Client: The target is a C_GCAxxG_C_C family protein from Eubacteriales, and the starting binder is a nanobody. Residues are numbered sequentially along each chain as given.

Target: MTKEEILDLVGSTAREAQIRDDVCSRSLLIGLNEYFGFIPDEMIRASFSLCGGAGASSGSCGCYTCGLLAIGLRYNAPLEDELDDPDLQSIGQQKFMEYRDRFIKEMGSTLCPELQKQVFGRSYIFTDPEDAAVYFTIKDHNVKCAQIVEKAARLTAEMLLEDEE

Starting nanobody: QVQLVETGGGSVQAGDSLTLSCAASERISDFGLLGWYRQVPGKEREPVAALVVEEDITNYADSVEGRFTISRDNAKNTMYLRMSSLKPEDTAVYYCAASRTRLAPGRFLYWGQGTQVTVSS

Every structure and binding effect discussed here is computed, not measured, so experiments may tell a different story.

Client: Take I57 first, in the nanobody's CDR2, where it rests against the target's P129 and E130. What does the I57H swap do?

Consultant: It is predicted to impair binding badly, so the starting design remains the running best. The model can no longer settle on a placement for H57, and the contact with P129 and E130 can't be relied on. A likely reason is polarity: histidine puts a polar ring where a greasy side chain had lain against a proline.

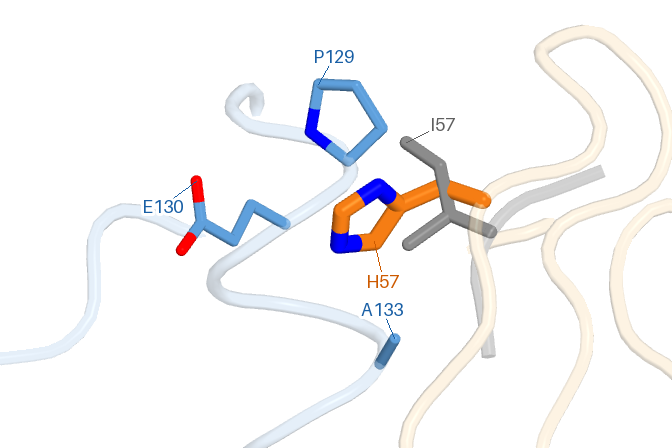
Close-up of I57H, with the old side chain in gray, the new one in orange and target residues P129, E130 and A133 in blue. Each close-up shows one of several predicted models, with close polar atoms joined by dashes; only those that persist from model to model count as bonds in the text.

Client: Two positions along in CDR2, N59 touches the target's A133, V134 and T137, and hydrogen-bonds to T137. What about N59A?

Consultant: This swap is predicted to improve binding, and it joins the running best. A59 gives up T137 and its hydrogen bond but still sits against A133 and V134. Perhaps burying a polar amide beside these greasy residues costs more than the hydrogen bond returns.

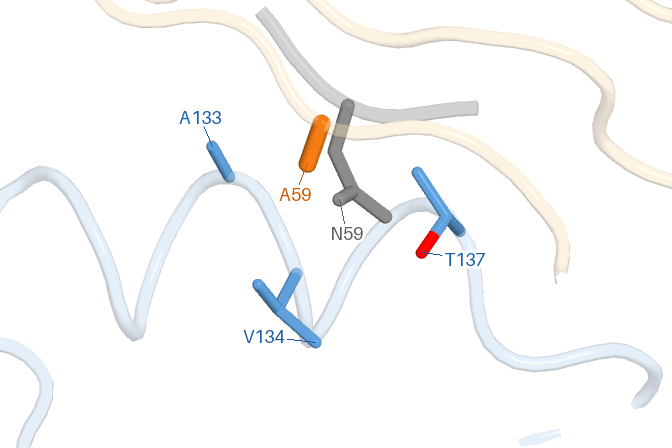
Close-up of N59A with target residues A133, V134 and T137.

Client: Now CDR3. L103 leans on the target's P129, and P105 nestles among C51, G52, F126 and Y135. What if L103V and P105Y go in together?

Consultant: The double mutant is expected to reduce affinity, so the running best stands. V103 moves from P129 to F126, while Y105 keeps C51, gains A56 and loses the rest. The binder's A104 picks up F136, but the backbone hydrogen bond from G106 to D22 disappears. Tyrosine's bulk may suit the proline's place poorly, though the pair can't be split to prove it.

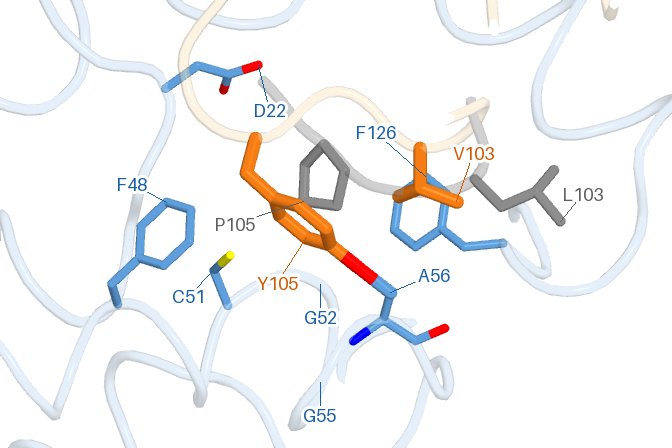
Close-up of L103V and P105Y with target residues D22, F48, C51, G52, G55, A56 and F126.

Client: Try a greasy residue at 105 instead: P105I, combined with E55N in CDR2, where E55 rests on the target's P129.

Consultant: That pair is also predicted to impair binding, and it is dropped. N55 only grazes P129, and I105 holds on to F126 alone. L103 lets go of P129 too. There are gains: Y37 and A50 of the binder reach F136, and the R102 side chain hydrogen-bonds to the backbone of T127. They evidently don't compensate in the model, perhaps because isoleucine fits proline's place less closely. Either swap could be to blame.

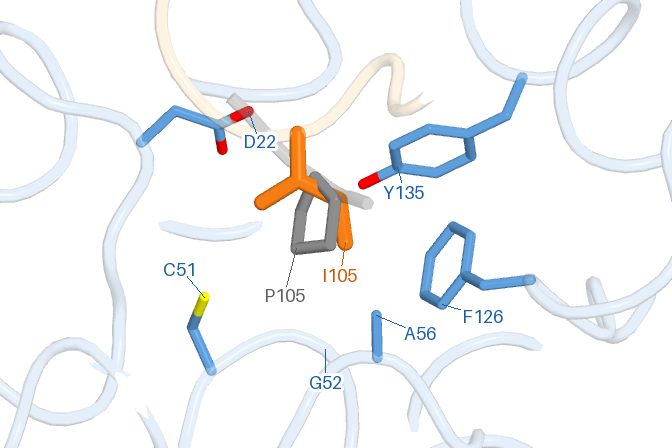
Close-up of P105I with target residues D22, C51, G52, A56, F126 and Y135.

Client: And a charged residue there? P105D, together with I57Y in CDR2.

Consultant: Affinity is expected to fall sharply, so nothing carries forward. Neither new side chain has a placement the model trusts, which leaves both the P129 and E130 contact and the one around C51, G52, F126 and Y135 in doubt. A negative charge seems a poor match for the largely uncharged surroundings of P105, but I57Y may share the blame.

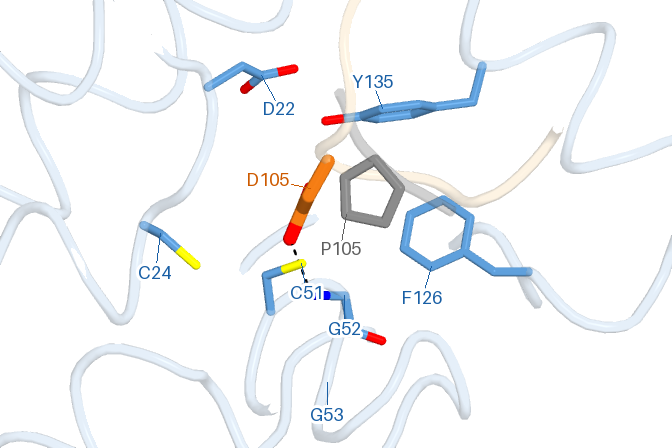
Close-up of P105D with target residues D22, C24, C51, G52, G53, F126 and Y135.

Client: Leave 105 alone, then. R102 in CDR3 only brushes the target's A132 and F136, and its neighbour L103 sits on P129. What do R102S and L103Q do as a pair?

Consultant: Together they are predicted to improve binding, so both enter the running best beside A59. The contacts don't really explain why. S102 makes only light contact with F126, A132 and F136, and Q103 trades P129 for a light touch on A56 and F126. Elsewhere, V52 gains P129 while E46 loses K139. The credit belongs to the pair, not to either swap.

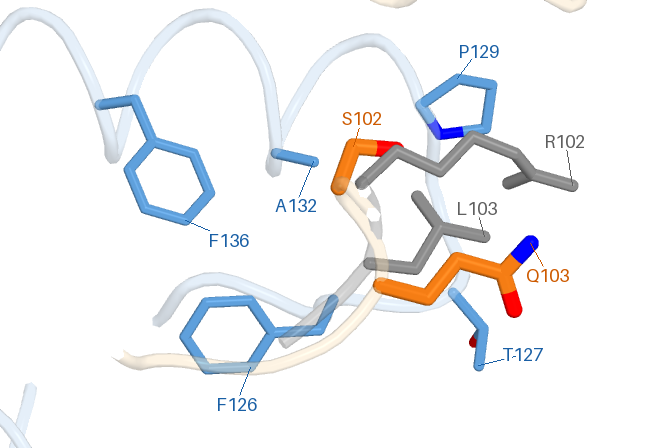
Close-up of R102S and L103Q with target residues F126, T127, P129, A132 and F136.

Client: V52 in CDR2 now touches P129 and A133, and F108 in CDR3 lies against F136. How does V52Y with F108L fare?

Consultant: Much worse: the double mutant is predicted to impair binding heavily, and the running best is unchanged. Y52 looks busy, touching A132, A133 and F136 and hydrogen-bonding through its side chain to the backbone of A132. Q103 also gains contacts with P129 and A132 and a hydrogen bond to the backbone of F126. But L108 has no steady contact with the target, and G106 loses its backbone hydrogen bond to D22. Losing one aromatic ring against another may matter here, though V52Y could be equally at fault.

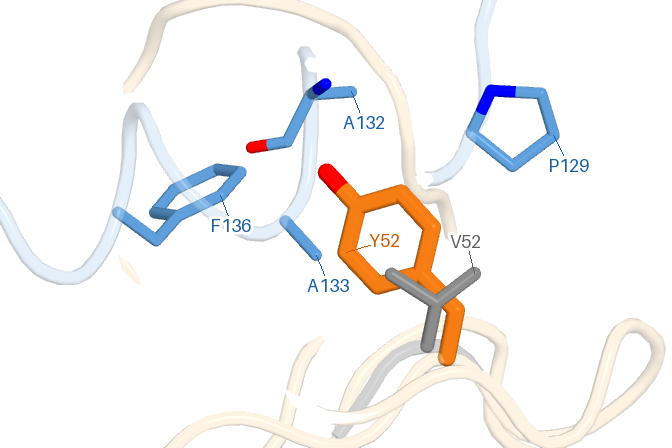
Close-up of V52Y with target residues P129, A132, A133 and F136.

Client: Next, two neighbours in CDR3. P105 sits against C51, G52 and F126, and G106 hydrogen-bonds to D22 through its backbone. What about P105R plus G106Q?

Consultant: A large loss of affinity is expected, and the pair is rejected. The model finds no reliable placement for either side chain, so the old contacts can't be assumed to survive. Both replacements are far bigger and more polar than what they replace, which probably makes this close-fitting stretch hard to accommodate. Which one does more harm is unknown.

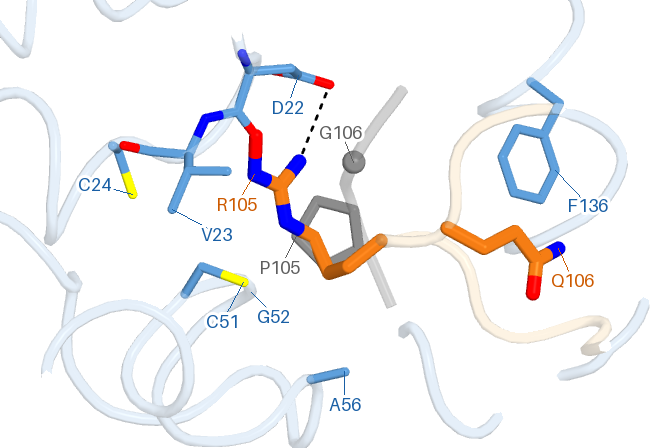
Close-up of P105R and G106Q with target residues D22, V23, C24, C51, G52, A56 and F136.

Client: R107, also in CDR3, forms a salt bridge with the target's D21, plus a hydrogen bond between the two backbones. What happens with R107V?

Consultant: Despite the lost salt bridge, this swap is expected to enhance affinity, and V107 joins the running best. The valine rests on D21 and N142. Around it, E46 regains K139, V52 reaches A132, and G106 adds a backbone hydrogen bond to H141. Possibly the arginine's charge costs more to strip of water than its pairing with D21 repays.

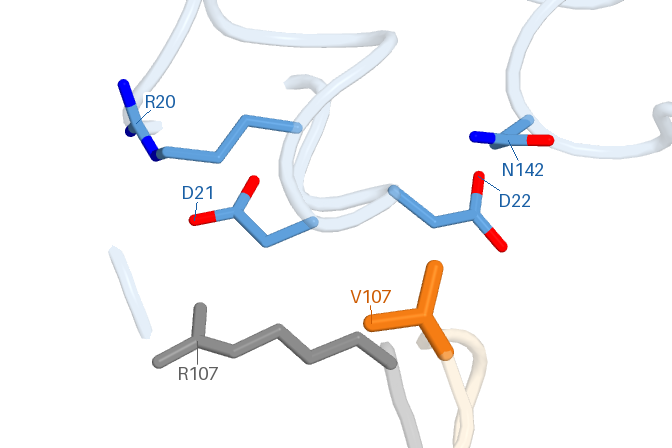
Close-up of R107V with target residues R20, D21, D22 and N142.

Client: T58 in CDR2 lies between two contact residues but only skims A133 itself. Does T58V matter?

Consultant: Hardly: predicted binding is about the same, so the running best is kept as it is. V58 skims A133 just as T58 did, and the only other change is that V52 loses A132. The likely reason is simply that this side chain takes little part in the interface.

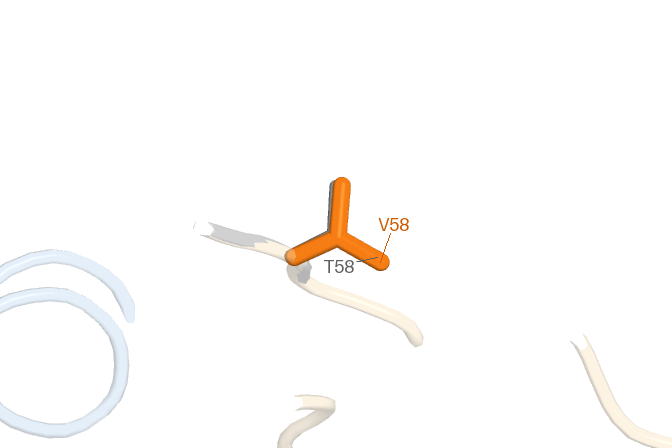
Close-up of T58V, where no target residue is near enough to be drawn.

Client: L33 in CDR1 sits on the target's F136. Would a ring do better there, as in L33F?

Consultant: No, it is predicted to impair binding severely, and L33 stays. F33 still touches F136, so the damage shows up elsewhere: V52 loses P129 and A132, and V107 loses N142. The larger phenylalanine may be pushing its surroundings out of place.

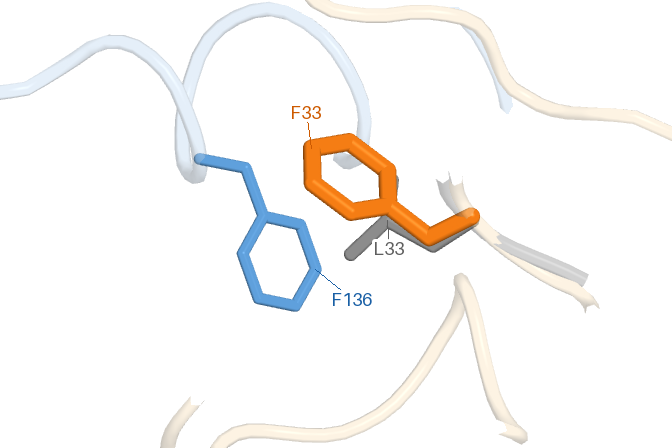
Close-up of L33F with target residue F136.

Client: Back to G106, whose backbone now hydrogen-bonds to both D22 and H141. What does G106T do on its own?

Consultant: It is expected to reduce affinity, so the glycine stays. Those two backbone hydrogen bonds go. In their place, the threonine side chain hydrogen-bonds to the backbone of D21 and rests on D22. The new side chain probably takes up room that the glycine left free.

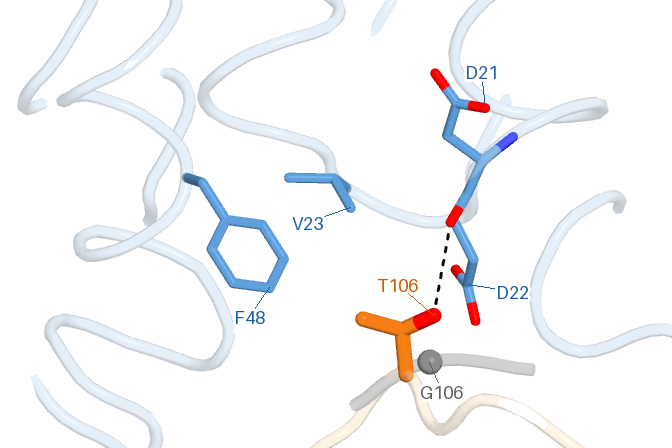
Close-up of G106T with target residues D21, D22, V23 and F48.

Client: S102 and A104 in CDR3 both make only light contact, S102 with F126, A132 and F136, and A104 with A56, F126 and F136. Could larger greasy residues, S102L and A104F, fill in?

Consultant: They do add contact, yet binding is predicted to be far weaker, and the running best holds. L102 lies on P129 and A132, and F104 spreads over C51, G52, A56, F126 and Y135. Meanwhile P105 drops C51 and shifts towards V23 and F48, and V52 loses P129 and A132. The added bulk probably displaces neighbours that already fit, though the two swaps can't be judged separately.

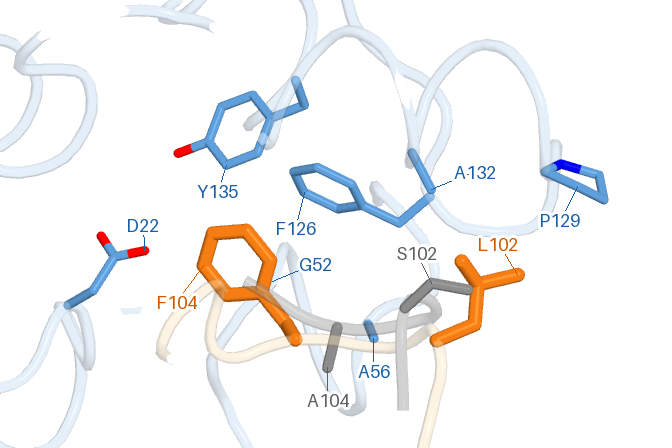
Close-up of S102L and A104F with target residues D22, G52, A56, F126, P129, A132 and Y135.

Client: What if position 59 goes back to asparagine, A59N, while A104 shrinks to glycine, A104G?

Consultant: No real change in affinity is expected, and the running best isn't replaced. N59 keeps A133 and V134 and recovers the hydrogen bond to T137, while G104 makes the same light contacts as A104. So the alanine's advantage at 59 looks less certain in this background, unless A104G is masking a loss.

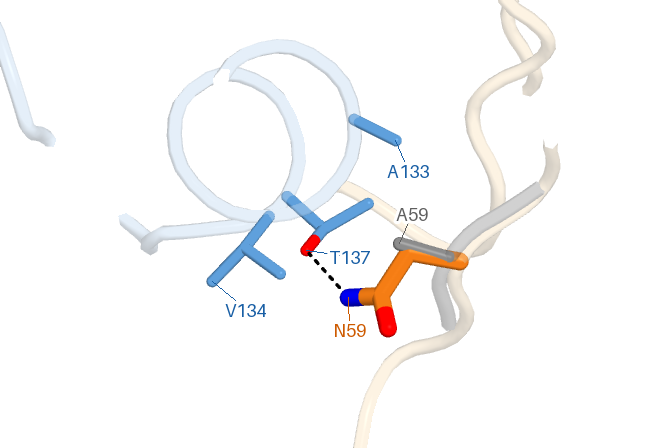
Close-up of A59N with target residues A133, V134 and T137.

Client: Q103 makes light contact with A56, F126 and T127, and P105 still sits on C51, G52 and F126. How about Q103L with P105A?

Consultant: This mutant is predicted to bind much more weakly, so both residues stay. L103 brushes only A56, and A105 only D22 and C51. A104 gains F126, but V52 loses P129 and A132, and G106 loses its backbone hydrogen bond to D22. Alanine is probably too small to fill proline's place, but Q103L may contribute to the loss.

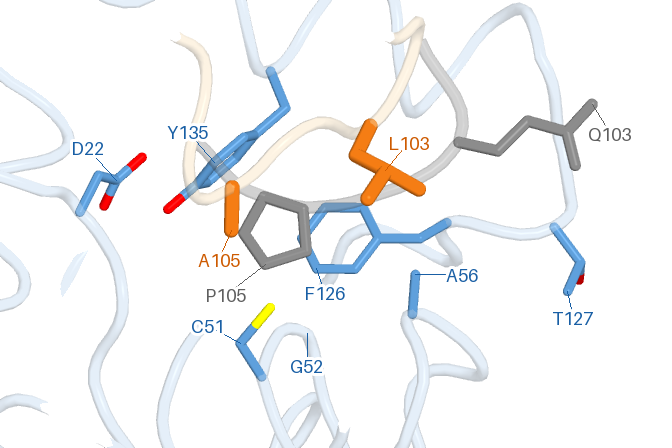
Close-up of Q103L and P105A with target residues D22, C51, G52, A56, F126, T127 and Y135.

Client: Then test 103 alone with a close relative: Q103N.

Consultant: Even that is expected to reduce affinity, so Q103 remains. N103 still brushes A56 and F126 but no longer T127, and V52 loses P129. Asparagine has the same amide on a shorter chain, so reach may be what is missing.

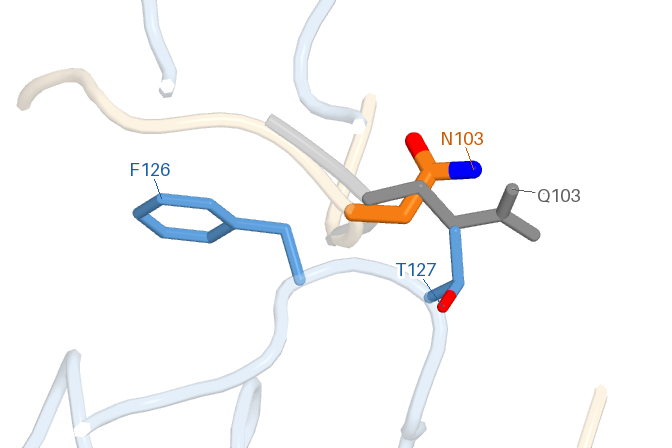
Close-up of Q103N with target residues F126 and T127.

Client: A59 touches A133 and V134. Would a bigger greasy side chain, A59I, grip them better?

Consultant: Binding is predicted to suffer, and A59 is kept. I59 touches the same two residues, S99 gains F136, and the Q103 side chain hydrogen-bonds to the backbones of F126 and T127. Against that, V52 loses P129, A132 and A133. Isoleucine's extra size probably crowds this spot.

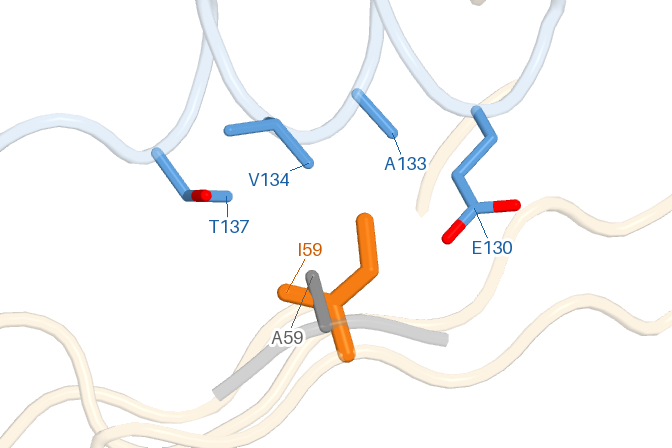
Close-up of A59I with target residues E130, A133, V134 and T137.

Client: What about restoring the arginine, V107R, along with S102I?

Consultant: A steep drop in affinity is expected, and the running best is unchanged. R107 merely brushes R20 and D21, without recovering its salt bridge, and I102 has no steady contact. V52 again loses P129 and A132. This agrees with the earlier gain from removing the arginine's charge, but S102I clouds the comparison.

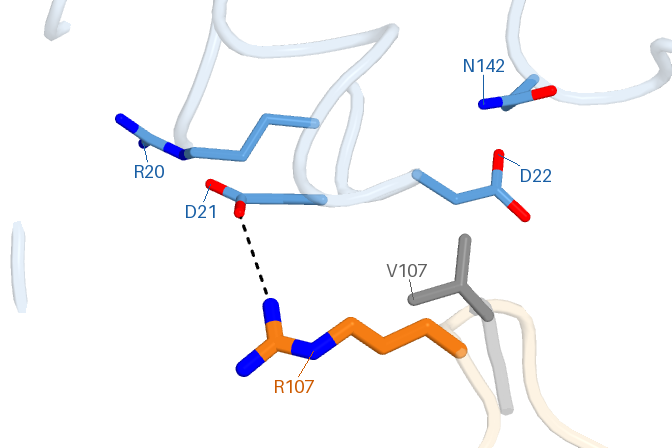
Close-up of V107R with target residues R20, D21, D22 and N142.

Client: Which design comes out on top overall?

Consultant: The mutant carrying N59A, R102S, L103Q and R107V, which is predicted to bind far better than the starting nanobody.

Best design: QVQLVETGGGSVQAGDSLTLSCAASERISDFGLLGWYRQVPGKEREPVAALVVEEDITAYADSVEGRFTISRDNAKNTMYLRMSSLKPEDTAVYYCAASRTSQAPGVFLYWGQGTQVTVSS

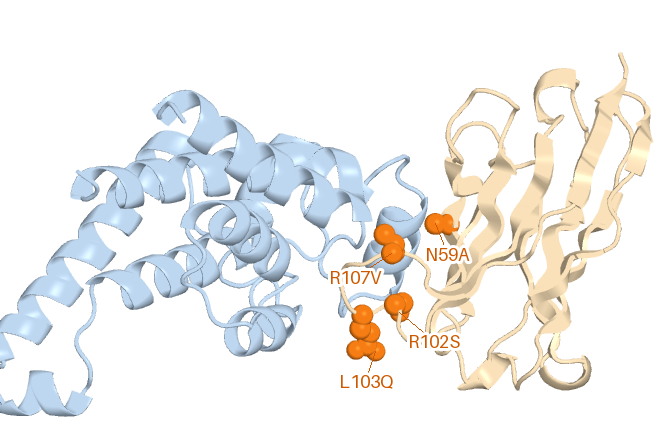
The whole final complex, with the target in pale blue, the binder in pale orange and the side chains that differ from the start as orange spheres.

Client: So what does this target want from a binder?

Consultant: The predictions favor a close, mostly greasy fit with few buried charges.

On the target's helices, F136 is met by L33 and F108. Keep the leucine, since phenylalanine there is predicted to do great harm. F108 also looks worth keeping, though its leucine swap was only seen alongside V52Y. P129 and E130 favor I57 over histidine, and probably over tyrosine. Beside A133 and V134, position 59 wants something small: alanine is predicted to beat isoleucine, while its edge over asparagine is less settled. V52 touches P129, A132 and A133, and its contacts often slip when neighbours change.

In CDR3, keep P105 against C51, G52 and F126. Tyrosine, isoleucine, aspartate, arginine and alanine all came with predicted losses, though always beside another swap. Keep G106 bare so its backbone can hydrogen-bond to D22 and H141. At 103, glutamine is favored over asparagine, and at 107, valine over arginine, even with D21 close by.

Avoid adding bulk just to gain contact, and don't assume a new hydrogen bond or salt bridge pays for itself. T58 seems free to vary, at least to valine.